# A minibinder against a Ppx/GppA phosphatase domain

Our target was the Ppx/GppA phosphatase C-terminal domain-containing protein from Desulfosporosinus sp. OT.

Target sequence: MAEKYGVDRKHASYVEKMSLSLFDKTWNYHRLGDQEKLYLQVAAILHDSGNYVSLSEHGNHSSNIIRTQSIMGFSDKELELIANIAKYHTTRIPTYSDQSYYVLSHHEKILVSKLSSILKIAESMDISHMQKIREIEVLASADALQLRLISNKDILLEKWDILNNIEFFQEVMGIRIKLKA

Starting binder: SLEIIIRILLEILEILARLMKIFEENGGGSDDSPEYQILKRLFKVFKDLYKSFYRLYREEERERERESQ

The two are predicted to dock like this:
């Protein structure tokens, strides 16, 4: 299965790795646990699996596929959460017509928002599909969180795409972020 | 081919990122600047196109692999 998607497997593994690294290094701000980390991991692996995903009705297709499959013994509720996390990493704001999001409880909406914001940034780190950023470092300062990107390559494109998604992350986590390379 | 289109779109994104950096270095990187807002909108448009064509490229590669079996 994974070998027939060799290029995509590299990207998906990388996004998974960076998502989990960011999750671990920002724990003090999101306060989510190991179960939510597992949801993020599964969403990161599956975020790129749907080749029917679009910004219209087909944008719901990969989330529907996730919801109808029994994967790793997850309950229907857990699959619904994972599907929403994967869906909202590709969109900025849920719409009023997005019933799968608006039927979630308040706590579940917060969880999905936090995890999708992490996944959005991790996806931005590999917008070129070249895995240029080797690792990240997170340092707290008095008024901000410094996110440092470790690379020996030109990452200007990745930095700009990360900056496009950093506002949502800041809103959801209630912190300021300064991006350093 | 799709591969050529993807390469061109990636180059466009890299150019837009560089233009936005130059614009900010010259003191123009605020939401009040109409030129900066145009660059941000163009970046979003070409990013969406890039992602769409990259997905098609992956689908085409999968079909080639199946036909070679």
């Amino acid at each position: 299965m994974a070998e027939k998607y060799g290029v995509d497997r590299k990207h998906a593994s990388y996004v998974e790795k960076m998502s989990l690294s960011l999750f671990d290094k920002t724990w003090n701000y999101h306060r989510l646990g190991d179960q939510e980390k597992l949801y993020l991991q599964v969403a990161a692996i599956l975020h790129d699996s749907g080749n029917y995903v679009s910004l219209s009705e087909h944008g719901n297709h990969s989330s529907n596929i996730i919801r109808t499959q029994s994967i790793m013994g997850f309950s229907d509720k857990e699959l619904e959460l994972i599907a929403n996390i994967a869906k909202y990493h590709t969109t900025r704001i849920p719409t009023y017509s997005d019933q799968s999001y608006y039927v979630l409880s308040h706590h579940e909406k917060i969880l999905v928002s936090k995890l999708s914001s992490i996944l959005k940034i991790a996806e931005s780190m590999d917008i070129s599909h070249m895995q240029k950023i080797r690792e990240i470092e997170v340092l707290a300062s008095a008024d901000a969180l410094q996110l440092r990107l470790i690379s020996n390559k030109d990452i200007l494109l990745e930095k700009w795409d990360i900056l496009n998604n950093i506002e949502f992350f800041q809103e959801v986590m209630g912190i300021r972020i300064k991006l350093k390379a | 081919s799709l591969e050529i289109i993807i390469r061109i779109l990636l180059e466009i994104l890299e150019i837009l990122a560089r233009l936005m950096k130059i614009f900010e270095e010259n003191g123009g990187g605020s939401d009040d600047s109409p030129e900066y807002q145009i660059l941000k909108r163009l970046f979003k448009v070409f990013k969406d196109l890039y992602k769409s064509f990259y997905r098609l490229y992956r689908e085409e590669e999968r079909e080639r692999e199946r036909e070679s079996q």

Every structure and binding effect we discuss was computed, not measured.

## The Trp160 patch and the Asp8 edge

We began with A17M, Y36E and R55G, and predicted binding was severely impaired. The binder's Ala17 had nestled against the target's Leu156 and Trp160, Tyr36 had touched the same tryptophan, and Arg55 had hydrogen-bonded to the target backbone. The variant could not be placed reliably. Crowding by methionine was plausible, but so was a penalty for charge beside the tryptophan.

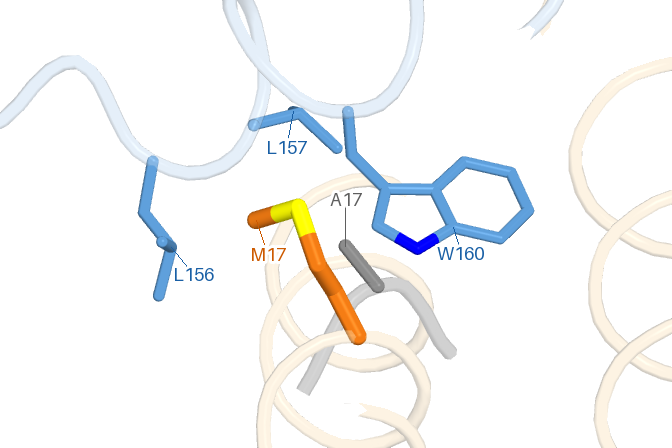
A17M beside target Leu156, Leu157 and Trp160, with the old side chain gray, the new one orange and target residues blue. Here and below, any dashes link polar atoms that lie close in one sampled model; the text counts only contacts that most of the models share.

E24M and R58H, placed in the same parent, left predicted binding where it was. Methionine only grazed the target's Trp160. Histidine gave up arginine's salt bridges to target Asp8 and Asp48 but hydrogen-bonded to Asp8, which may have compensated.

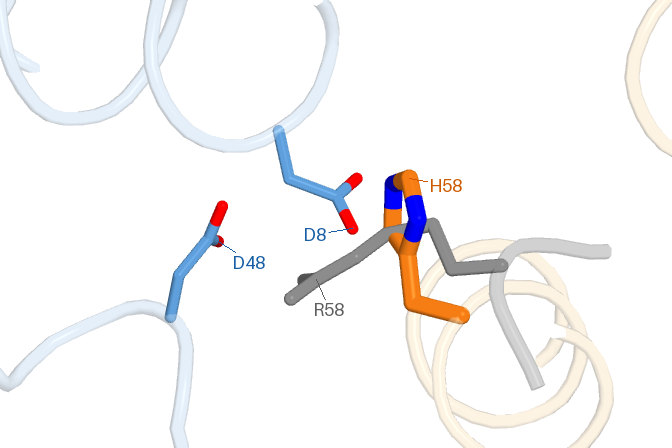
R58H with target Asp8 and Asp48.

In the third trial, the modelled interaction of the A17V and E59D variant kept the parent's strength. Valine still met the target's Leu156 and Trp160, though the backbone hydrogen bond to Trp160 disappeared, so there seemed to be room for a little extra bulk. Binder position 59 had hardly any contact to lose.

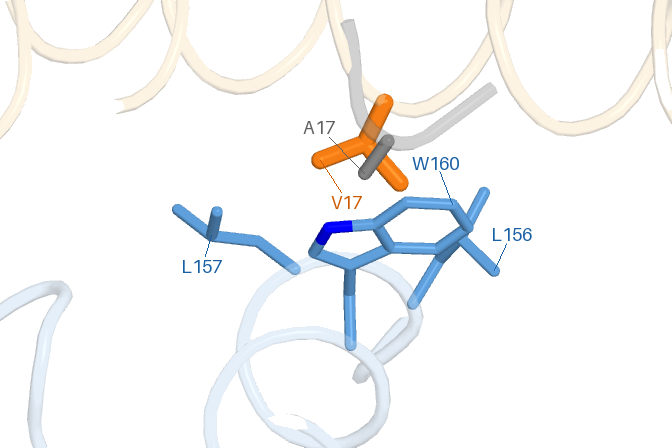
A17V with target Leu156, Leu157 and Trp160.

Predicted binding under Y50F and R58E was preserved. Lacking the hydroxyl, phenylalanine lost the hydrogen bond to the target's Ile127 backbone, yet its ring stayed against target His129. Glutamate met the target's Arg9, perhaps offsetting repulsion from nearby Asp48. The starting design remained our parent.

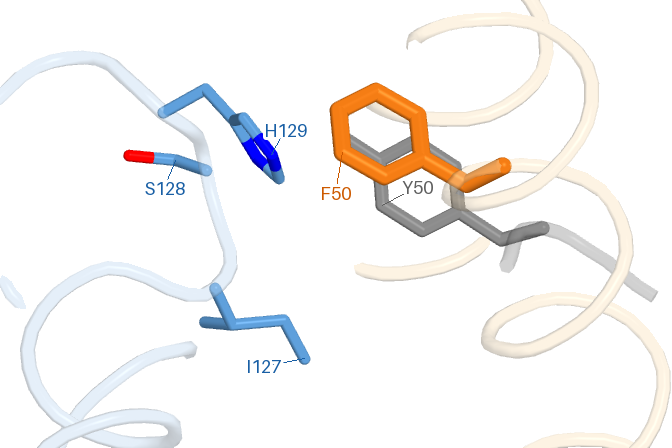
Y50F with target Ile127, Ser128 and His129.

R58L, E59V and R62E, introduced together, shifted predicted binding favorably. Leucine rested against the target's Asp8 without the old salt bridges, Glu62 gave up arginine's contact with target Tyr5, and Val59 made no lasting contact. Farther away, the binder's Ala17 picked up target Leu157. These contacts did not readily explain the gain. This variant became the parent.

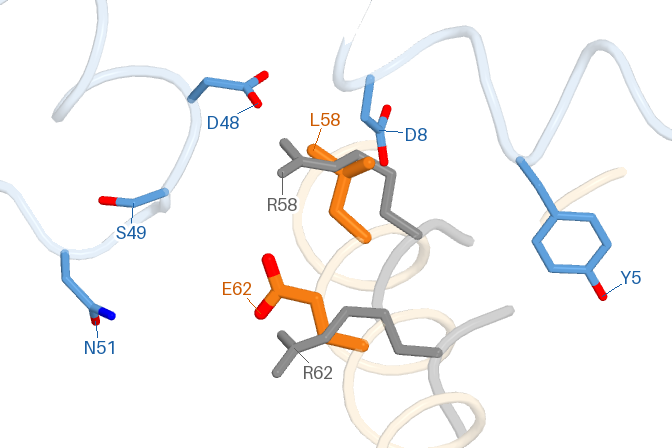
R58L and R62E with target Tyr5, Asp8 and Asp48.

## Along the target helix from Leu156 to Asn164

With K21Q and Y36F, the modelled interaction gained strength over the parent. Glutamine kept lysine's contact with target Leu156 and added hydrogen bonds to target Lys159 and Trp160, while the binder's Glu24 formed a salt bridge to Lys159. Removing a positive charge near that lysine may have helped. Phenylalanine stayed against Trp160, and we could not separate its contribution. Both replacements were carried forward.

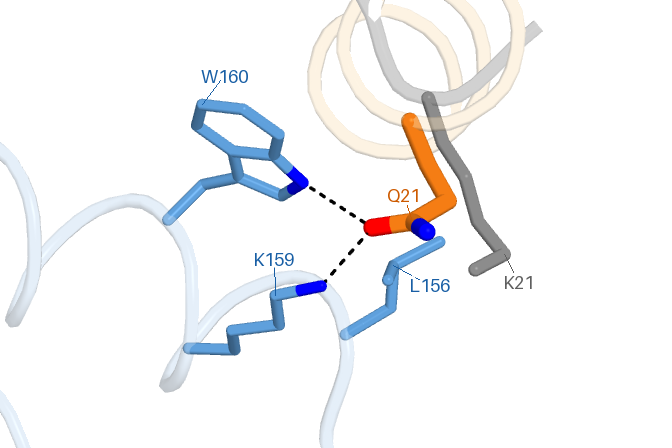
K21Q with target Leu156, Lys159 and Trp160.

Under I8T, M20Q and E24F, expected binding held at the new parent's level. Binder positions 20 and 24 both still touched the target's Trp160, and position 8 stayed off the interface. The salt bridge to target Lys159 vanished, possibly balanced by new contacts from binder Gln21 to Trp160 and binder Lys40 to target Asn164.

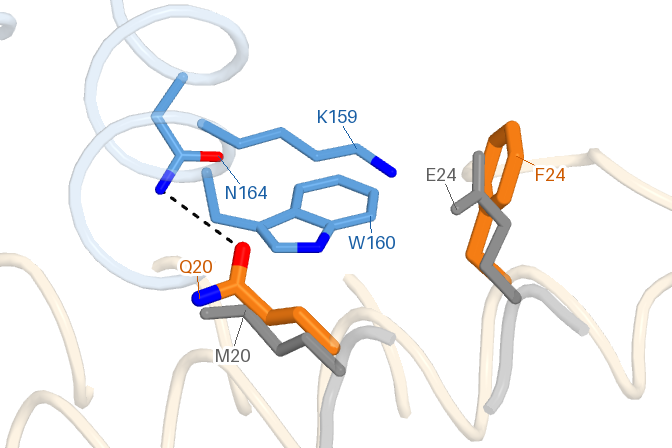
E24F and M20Q with target Lys159, Trp160 and Asn164.

Putting I38A, F43Y and E62A into the parent left predicted binding about the same. Tyrosine retained the ring's contacts with target Leu157 and Asp161 and added a hydrogen bond to Asp161, with no evident benefit. The other two binder positions had little or no contact before or after.

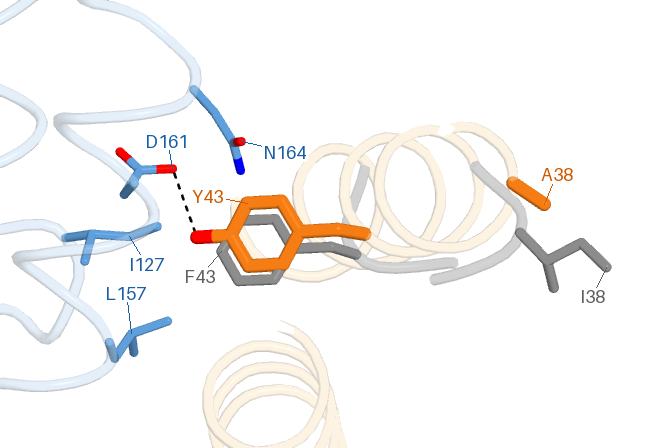
F43Y and I38A with target Ile127, Leu157, Asp161 and Asn164.

The computed interaction of the A17G, F43T and R55L variant lost a great deal of strength. Glycine made a backbone hydrogen bond but surrendered alanine's packing against target Leu156, Leu157 and Trp160. Threonine fell short of the surface phenylalanine had covered, and binder position 55 remained marginal. Binder Gln21 and Tyr50 also lost hydrogen bonds. Stripping away so much nonpolar contact was the likely cause.

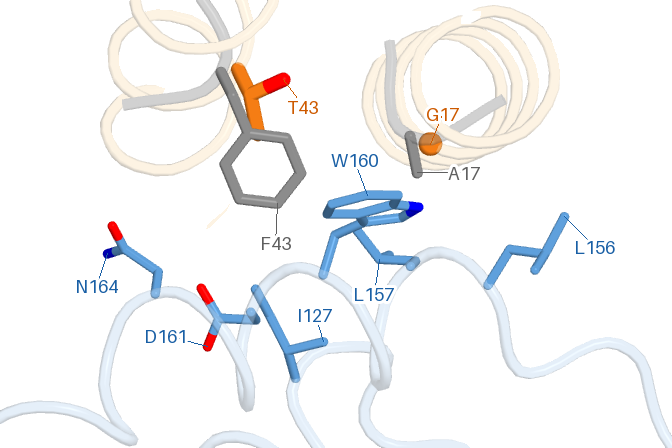
A17G and F43T with target Leu156, Leu157, Trp160 and Asp161.

## The Ile127 loop and the neighboring leucines

In trial ten, with R18L, Y50V and R55N, predicted binding was badly impaired, and no dependable bound arrangement emerged. In the parent, Arg18 had paired with the target's Asp154, Tyr50 had leaned on target Ile127 and bonded to its backbone, and Arg55 had only brushed the surface. Since phenylalanine had been tolerated at position 50, we might suspect the missing ring, though this trial did not isolate it.

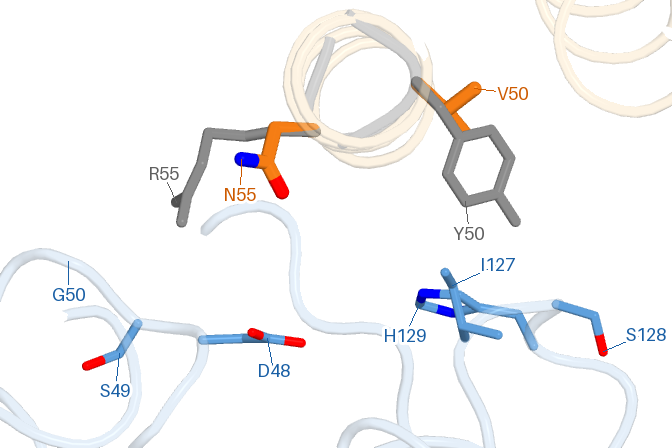
Y50V and R55N laid onto the parent's pose, with target Ser49, Gly50, Ile127 and His129.

E14K and A17P shifted predicted binding sharply for the worse. Proline kept alanine's target neighbors, but lysine nearly lost the contact Glu14 had made with target Leu157. The binder moved, and its Gln21 and Glu24 lost their polar links to the target. Proline cannot donate a backbone hydrogen bond, so it may have distorted the first helix.

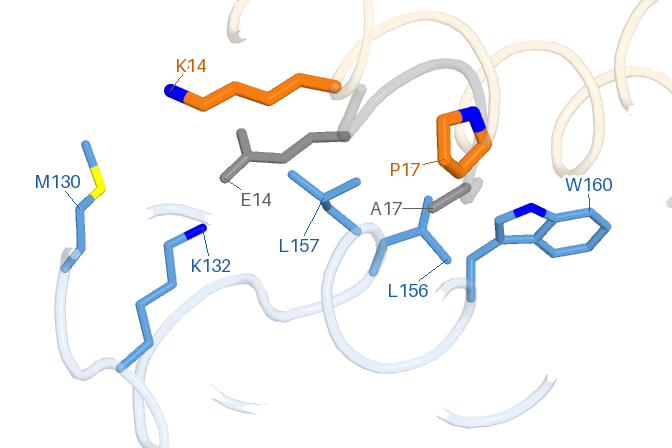
A17P and E14K with target Lys132, Leu156, Leu157 and Trp160.

The L10D and A17L variant was predicted to interact far more weakly than the parent. It gave no trustworthy complex, so we can only reason from the old contacts. Aspartate put a charge where the binder's Leu10 had lain against target Ser128, and leucine, like methionine earlier, may have overfilled alanine's space.

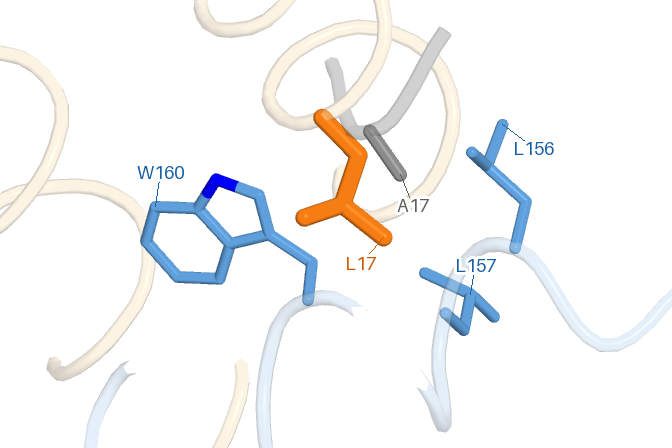
A17L with target Leu156, Leu157 and Trp160.

## Asp154, Asp161 and the surface between them

Computed binding under R18Q and F43Y was preserved. Glutamine dropped the salt bridge to target Asp154 but stayed against target Leu156. Tyrosine again hydrogen-bonded to the target's Asp161, a bond that may simply have replaced one to water.

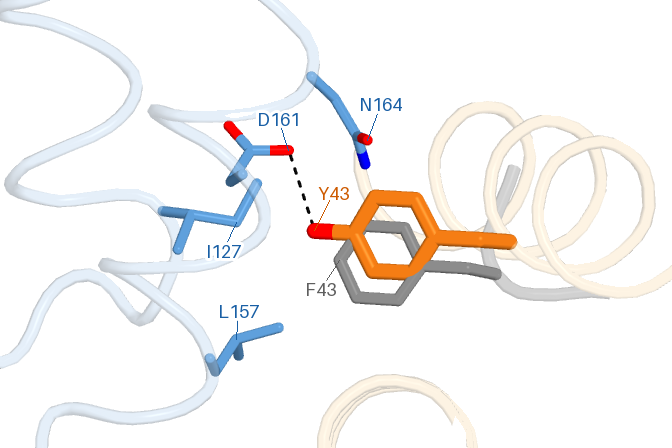
F43Y with target Ile127, Leu157, Asp161 and Asn164.

K47R and E65Y, added to the parent, left predicted binding essentially unmoved. Arginine did what lysine had done, lying along the target's Ile127 and pairing with its Asp161, so either long, positive side chain seemed suitable. Binder position 65 lost only a glancing touch on target Lys4.

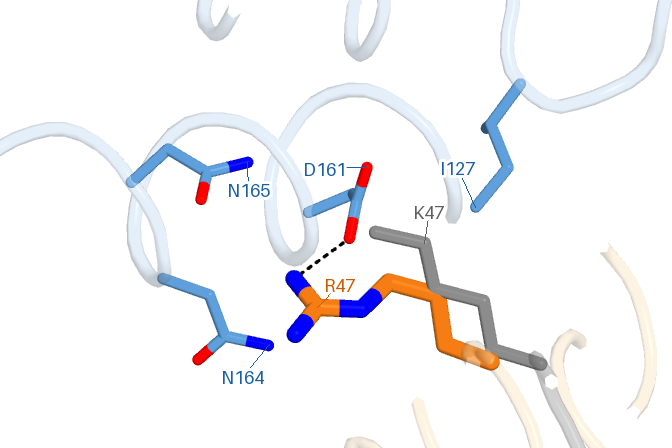
K47R with target Ile127, Asp161, Asn164 and Asn165.

The modelled interaction of the R18E, D31Q and E65A variant matched the parent's strength. Even with its charge reversed, binder position 18 kept contact with target Leu156, again suggesting that the bridge to Asp154 was dispensable. Gln31, in the binder's loop, just skimmed target Trp160, and Ala65 had no steady partner.

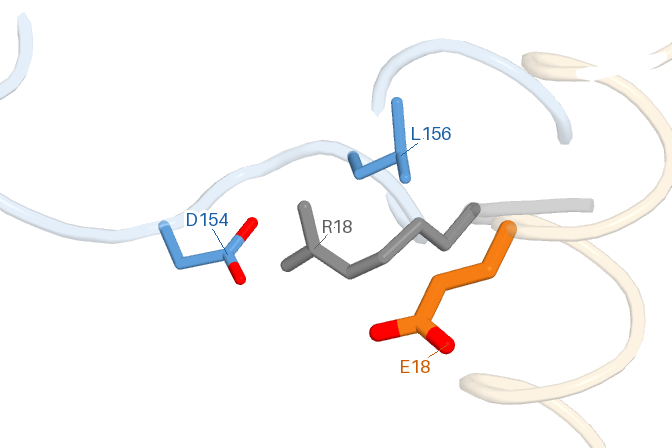
R18E with target Asp154 and Leu156.

Predicted binding under A17V, M20W and L58T was impaired. Each new side chain kept its predecessor's partners, and threonine added target Val7. However, the binder's Gln21 lost its hydrogen bonds, and its Glu14 left target Leu157. Valine had been tolerated in the starting design, so bulk at positions 17 and 20 together, or a tighter fit in this parent, may have been responsible.

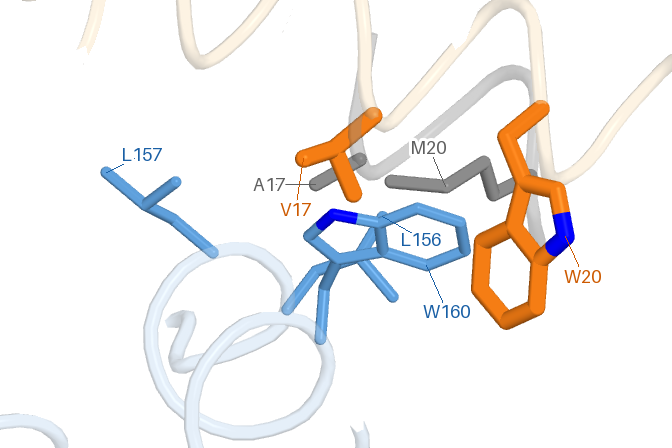
A17V and M20W with target Leu156, Leu157 and Trp160.

## The whole interface

The best design by predicted binding came from trial six and carried K21Q, Y36F, R58L, E59V and R62E.

Final binder: SLEIIIRILLEILEILARLMQIFEENGGGSDDSPEFQILKRLFKVFKDLYKSFYRLYLVEEEERERESQ

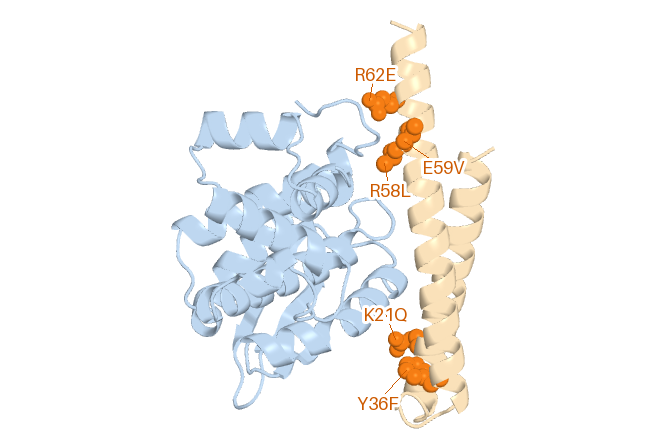
The final complex, with the target pale blue, the binder pale orange and side chains that differ from the start as orange spheres.

So what did this target want? The predictions favored close coverage of its Leu156, Leu157 and Trp160, with a small alanine at binder position 17 supported by nonpolar Leu13, Met20, Phe36 and Phe43. They also favored designs in which binder Gln21 hydrogen-bonded to target Lys159 and Trp160.

On the binder's second helix, they accepted phenylalanine or tyrosine at 43 and 50, and lysine or arginine at 47, facing target Asp161. Salt bridges from binder positions 18, 24 and 58 appeared optional.

Because replacements always came in groups, the warnings remain inferences. The predictions argued against glycine, proline or long side chains at binder position 17, added bulk at 17 and 20 together, acids at 10 or 36, and small side chains in place of the aromatic rings at 43 and 50.